The target was the DUF5333 domain-containing protein from Rhodobacterales.

Target sequence: MRLMMTALLGLGLLAAPVSAKPPLREVAAIDDALLDVGIADAIRDHCPTIEARLIKATAFLWRLKGQANDLGYTDAEIDAYRKSDAEKERLKARGRAFFKARGVDTSDPQSYCALGLEEIQKQSRIGSLLRAK

Starting minibinder: DESVVTEDERREYAGFIRFAARVLAKLNGGDEREALREIERKFREAEREGGAAGLRAAVDALYRYTLSALFPLD

Predicted starting complex, target first:
């Protein structure tokens, strides 16, 4: 009889997805964490009564680099991300938007202090990098 | 305040500087290795002098180097 209908063909091509690594700016686990460090750094710069937990923040940054390596990004790819003026300005703009949304007035250091204390009390990632004096 | 460093803080800073030195041993970049070695030297100098401000300044230098060397927040 006829059996040759076997369109056996269609299956093997079901798309091994080509693993395209997104740029690091699109890797939320990395980009959002770096933004939080930047926000904490800005809070301690503007609020005289809040200090950074410098050892914790430094260890966190080293772990974050290790996480990017574990996700398959080479040191060269991480270096390109960290040296990019465009990425730096993008993260600074995200930080400004965060401060604006939280009611920070850049001409009033106390608004940074209020935000920093709120983050510490909430035990957010930002707050975990800060300590009230 | 800044003029006082507890014994626990001093131990923590020393331990962290030793951790940074082990990271140095794994880096291939001569300039990065030299910058971190200079920070470690300043920390040991501050340790000998007993100055709380010096110890905190050395840890701050390591933090800022790490931020600048690893991530673009300059």

Every structure and binding change described here was predicted by computation, not measured.

## Mutant 1

With the starting design as the baseline, Arg56Tyr and Ala69Asp lowered predicted affinity. Both changes made the binder's helix 3 more negative, one by removing a positive charge and the other by adding an acid. Neither design could be placed reliably on the target, so contacts offered no explanation. The start remained the working design.

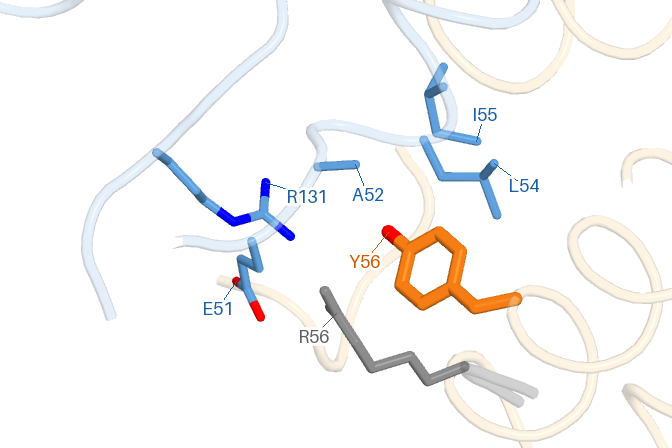
Arg56Tyr, with the old side chain in gray, the new one in orange, and target Glu51, Leu54, Ile55 and Arg131 in blue. Each close-up shows one of several predicted models, with close polar atoms joined by dashes; some don't hold up in repeat predictions, and the text doesn't count them.

## Mutant 2

Carrying Glu12Pro and Leu73Val, the binder was impaired in predicted binding relative to the working design. Proline tends to disrupt helices and may have disturbed helix 1, while valine shortened a side chain in the terminal loop. With the binding mode still uncertain, the cause stayed open. Neither change was kept.

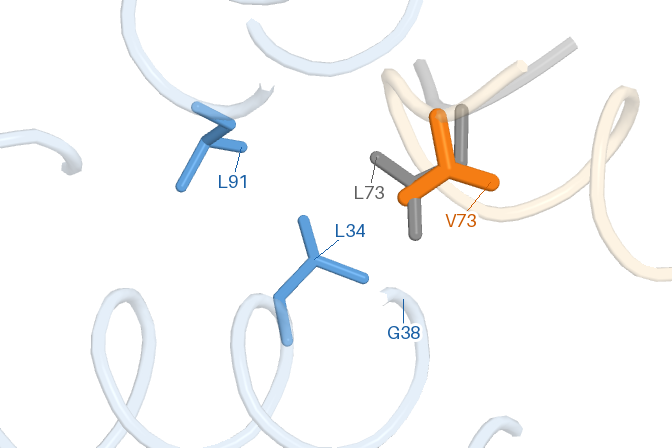
Leu73Val with target Leu34, Gly38 and Leu91.

## Mutant 3

Had Phe16Met and Asp60Tyr been adopted, the target would have been held more weakly, according to the prediction. Helix 1 lost an aromatic ring, and helix 3 gained one in place of an acid. Again there was no dependable complex to interpret.

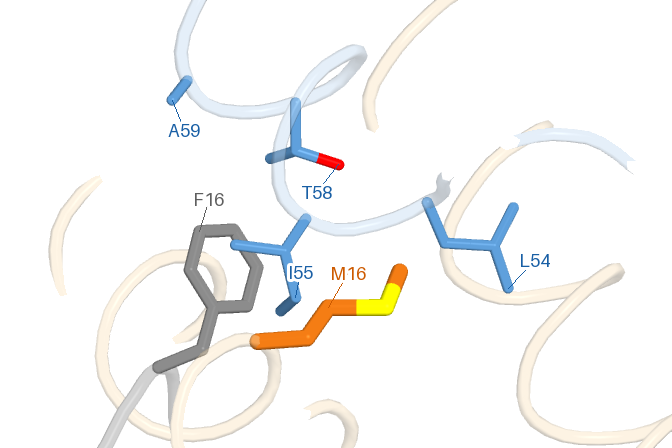
Phe16Met with target Leu54, Ile55, Thr58 and Ala59.

## Mutant 4

In the mutant with Phe19Leu and Val23Ile, the binder's modelled hold on the target was far stronger. A well-defined complex now appeared, in which Leu19 of helix 1 rested on target Thr58 and Ala59, and Ile23, one turn along, met target Trp62. A smaller side chain at 19 and a larger one at 23 plausibly matched the contour of the target helix, though their contributions could not be separated. This became the working design.

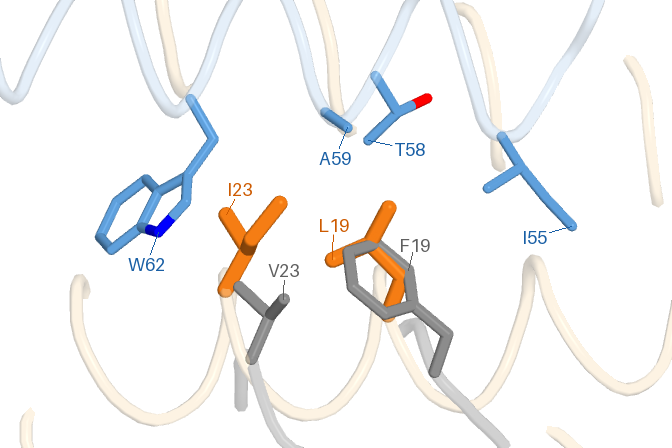
Phe19Leu and Val23Ile with target Ile55, Thr58, Ala59 and Trp62, the old binder overlaid on the new pose.

## Mutant 5

Thr66Val with Phe71Ala, assessed against the target, gave a gain in predicted affinity. In helix 3, Thr66 had only grazed target Thr58, whereas valine, with a methyl in place of the hydroxyl, packed against Thr58, Leu61 and Trp62. In the loop, Phe71 had spread across target Leu34, Leu61, Leu64, Lys65, Ile78 and Tyr81, and alanine kept only Leu34.

Meanwhile, binder Pro72 reached target Glu87 and Leu91, and binder Glu12 gained a hydrogen bond to the backbone of target Ile55, although the salt bridge from binder Arg64 to target Asp45 was lost. Better nonpolar packing, a less crowded loop, or both may have helped. Both changes were carried forward.

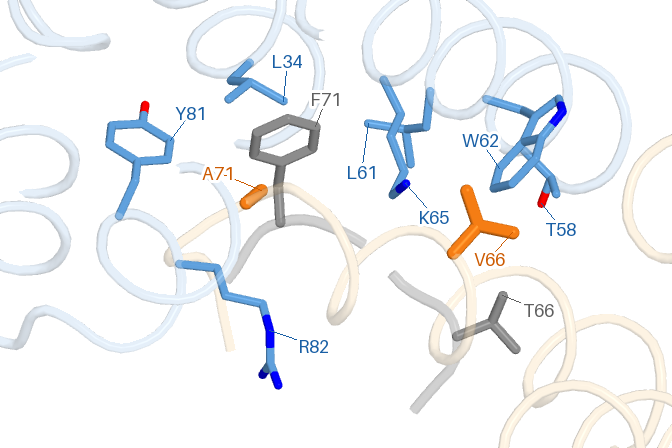
Thr66Val and Phe71Ala with target Leu34, Thr58, Leu61, Trp62 and Tyr81.

## Mutant 6

When Asp60Gln and Ala71Asp were modelled, they came out far behind the working design. Binder Asp60 had formed a salt bridge with target Arg44, but neutral glutamine merely brushed target Leu54. Asp71 exchanged alanine's contact with target Leu34 for Leu61, and binder Pro72 left target Tyr81 and Glu87. Breaking a charge pair and pressing an acid against a nonpolar surface could each have been costly.

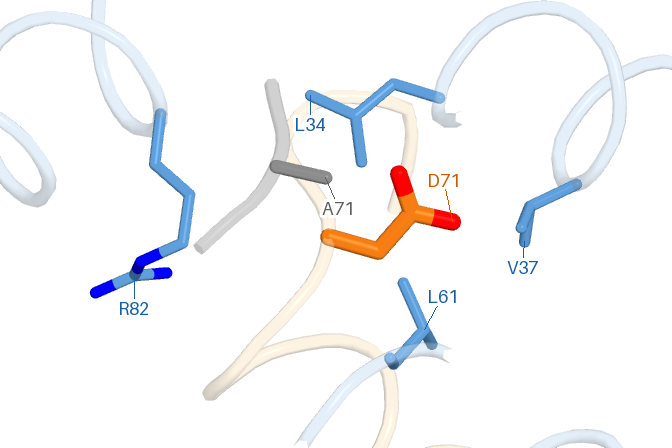
Ala71Asp with target Leu34, Val37, Leu61 and Arg82.

## Mutant 7

Against the working design, Leu62Asn and Pro72Leu kept predicted affinity near baseline. Binder Leu62 had touched target Thr58, while asparagine found no lasting partner. Leu72 retained proline's contacts with target Tyr81, Arg82, Glu87, Lys88 and Leu91 and added Leu34, which binder Ala71 released. Gains and losses may have cancelled, and the pair was not retained.

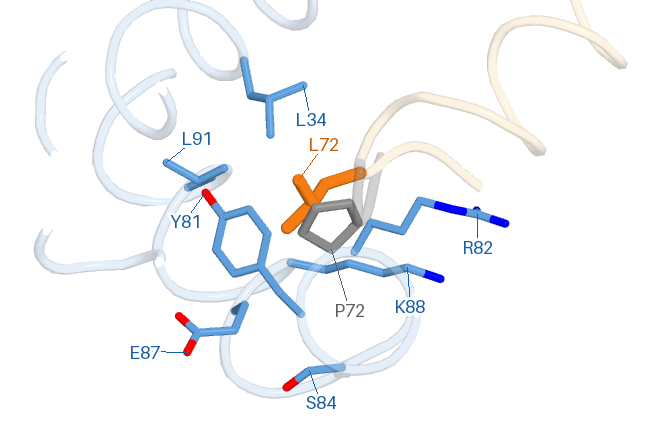
Pro72Leu with target Leu34, Tyr81, Arg82, Glu87, Lys88 and Leu91.

## Mutant 8

Carrying Ile23Leu and Ala69Glu, the binder was essentially unchanged in computed binding. Leucine lay against target Trp62 as its isomer had. Ala69 had scarcely reached target Ile78 and Arg82, whereas glutamate made a salt bridge and a backbone hydrogen bond with Arg82. Binder Arg64 also regained target Asp45. Such charge pairs may barely repay the cost of shedding water. The working design stayed as it was.

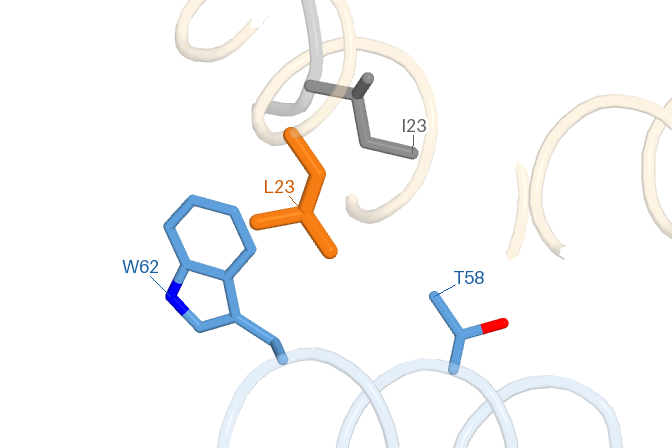
Ile23Leu with target Thr58 and Trp62, the old binder overlaid on the new pose.

## Mutant 9

Had Glu9Met and Ala71Ile been adopted, the expected hold on the target would have been far weaker. Met9 in helix 1 removed a negative charge near target Glu51 but made no stable contact. Ile71 extended from target Leu34 to Val37 and Leu61, while binder Pro72 lost target Glu87 and binder Glu12 lost its hydrogen bond to target Ile55. Branched bulk may have displaced the loop, although an effect of Met9 could not be excluded.

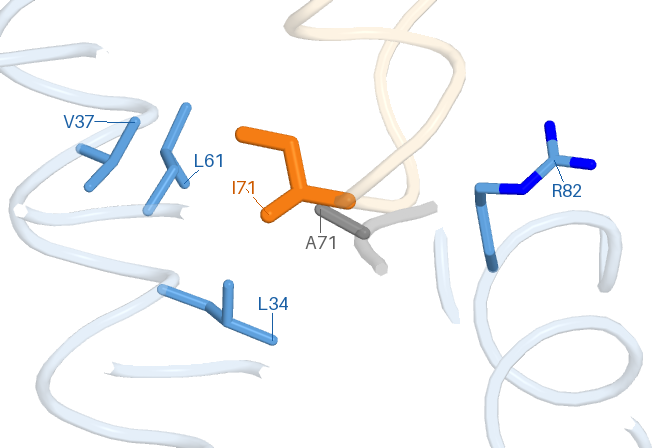
Ala71Ile with target Leu34, Val37, Leu61 and Arg82.

## Mutant 10

In the mutant with Glu12Trp and Leu62Thr, the binder's predicted hold was about the same. Glu12 had touched target Arg53 and Ile55, hydrogen-bonded to the backbone of Leu54 and Ile55, and paired with Arg131. Tryptophan simply leaned on Arg131. Binder Thr62 lost target Thr58, while binder Arg64 paired with target Asp45. The glutamate's polar network thus seemed replaceable, but neither change was carried forward.

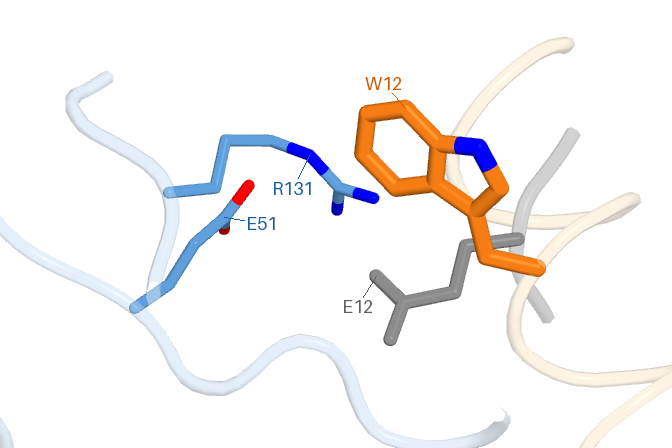
Glu12Trp with target Glu51 and Arg131, the old binder overlaid on the new pose.

## Mutant 11

Leu19Met with Ile23Val gave a large loss in computed affinity. Met19 abandoned target Thr58 and Ala59 for Trp62, which the shorter Val23 still touched. Binder Lys26 lost that tryptophan, binder Leu62 gained it, and binder Glu12 lost its hydrogen bonds to the target backbone. Together the changes appeared to unsettle helix 1, and they were dropped.

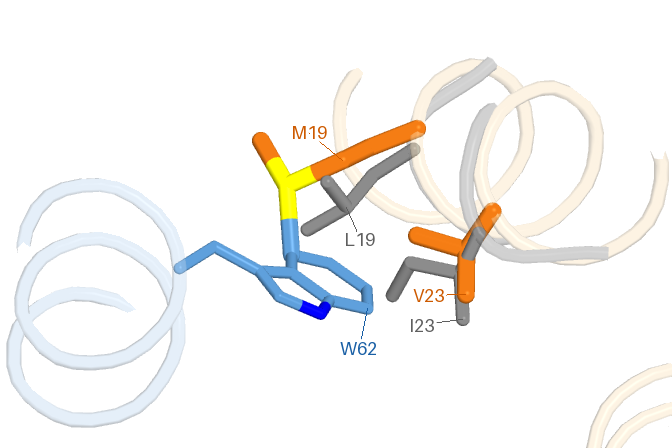
Leu19Met and Ile23Val with target Trp62, the old binder overlaid on the new pose.

## Mutant 12

When Ala69Leu and Pro72Leu were modelled, they came out roughly level with the working design. Leu69 made a backbone hydrogen bond to target Arg82, an interaction that needs no particular side chain. Leu72 again added target Leu34, while binder Ala71 moved to target Leu61 and binder Leu67 lost that contact. The packing seemed merely redistributed, and the working design was kept.

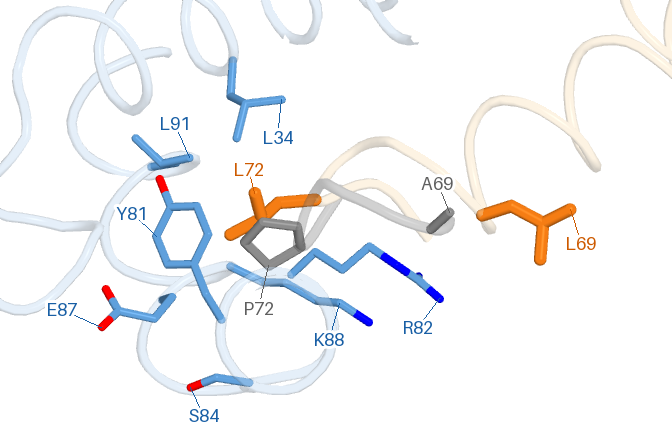
Ala69Leu and Pro72Leu with target Leu34, Tyr81, Arg82, Glu87 and Leu91.

## Mutant 13

With the working design as the baseline, Leu19Phe and Leu70His sharply lowered predicted affinity. Leu19 had sat on target Thr58 and Ala59, and Leu70, at the end of helix 3, among target Leu34, Leu61, Leu64 and Lys65. The mutant had no reliable placement, like the earlier designs with Phe19. The bulky ring, a polar histidine on a largely nonpolar patch, or both could have been responsible. Neither was kept.

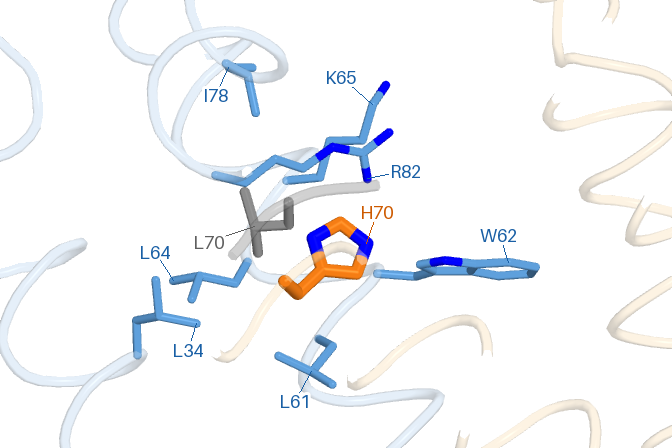
Leu70His with target Leu34, Leu61, Trp62, Leu64 and Lys65.

## Mutant 14

Carrying Ile17Ala and Tyr65Glu, the binder was improved in predicted binding. Neither position, in helices 1 and 3 respectively, touched the target consistently before or after. Binder Arg64 regained its salt bridge to target Asp45, but that had also happened in mutants that brought no gain. Binder Glu12 approached the like-charged target Glu51 and lost its hydrogen bond to Ile55, and binder Leu67 left target Leu61. The contacts therefore did not explain the improvement, which may have been indirect. This became the working design.

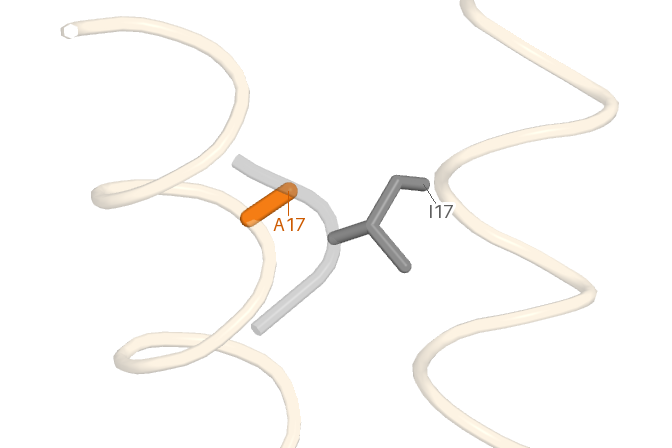
Ile17Ala, the old binder overlaid on the new pose, with no target residue near enough to draw.

## Mutant 15

Had Ala71Phe and Pro72Leu been adopted, the target would have been held more weakly, by prediction. Phe71 reached beyond target Leu34 to Ile30, Leu61, Leu64, Lys65 and Tyr81, and Leu72 traded target Leu91 for Lys83. Binder Asp74 paired with target Lys88, but binder Val66 lost target Thr58. The bulkier loop may have won its extra contacts at the expense of the fit of helix 3.

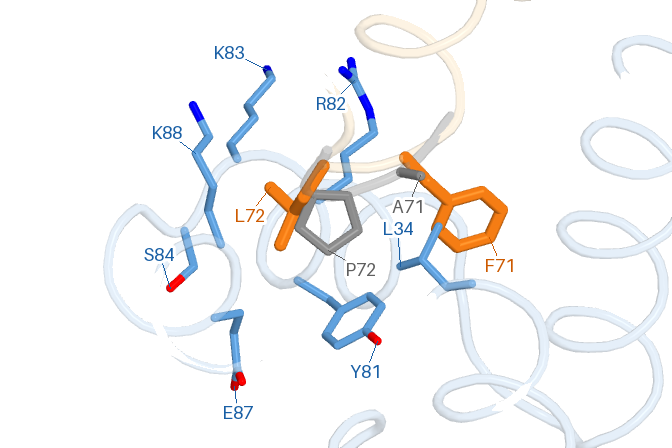
Ala71Phe and Pro72Leu with target Leu34, Tyr81, Arg82, Lys83 and Lys88.

## Mutant 16

In the mutant with Leu19Phe and Leu70Glu, the binder's modelled hold was far weaker. Phe19 added target Ile55 to Thr58 and Ala59, but Glu70 made no lasting contact, where leucine had packed against target Leu61 and Trp62. The binder shifted, and its Leu27, Val66 and Pro72 lost target Trp62, Thr58 and Tyr81 respectively. Crowding at 19 and charge at 70 were both plausible causes, and the pair was discarded.

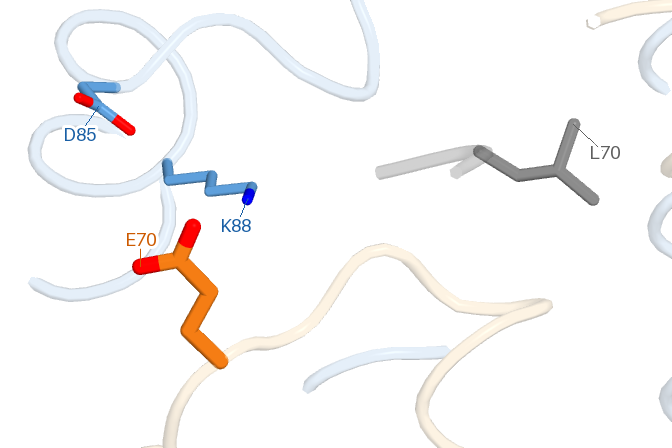
Leu70Glu with target Asp85 and Lys88, the old binder overlaid on the new pose.

## The resulting design

Mutant 14 was the best overall, far ahead of the start in predicted binding and with a confidently modelled interface. It carried Ile17Ala, Phe19Leu, Val23Ile, Tyr65Glu, Thr66Val and Phe71Ala.

Final sequence: DESVVTEDERREYAGFARLAARILAKLNGGDEREALREIERKFREAEREGGAAGLRAAVDALYREVLSALAPLD

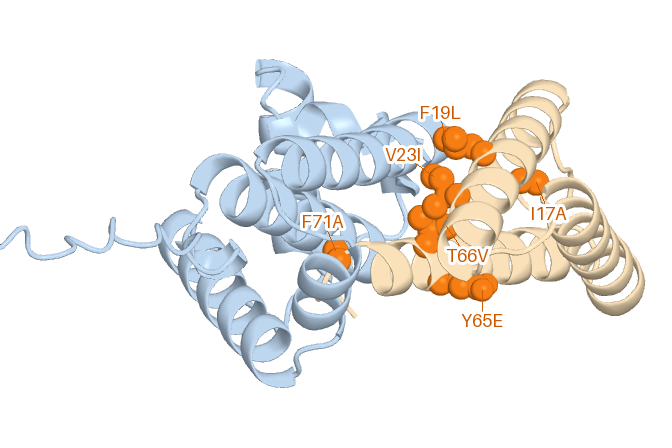
The final complex, with the target in pale blue, the binder in pale orange, and side chains that differ from the start as orange spheres.

The predictions favored a fitted nonpolar face against the target helix from Leu54 to Lys65. Binder Tyr13, Phe16 and Tyr63 covered target Leu54, binder Leu19 and Val66 met target Thr58, and binder Ile23, Lys26, Leu27 and Leu70 gathered around target Trp62. Because changes came in pairs, single-position preferences remained inferences: leucine at 19 and 70, isoleucine or leucine at 23, and valine at 66.

Beside that face, the favored binder set a small Ala71 against target Leu34, with proline or leucine at 72 near target Tyr81 and Leu91. An acid at 60 complemented target Arg44, and an arginine at 64 paired with target Asp41 and Asp45. Binder positions 12, 62 and 69 tolerated some substitution. The predictions argued against combinations that put phenylalanine or methionine at 19, a polar or charged residue at 70, or bulk or charge at 71, or that removed the acid at 60.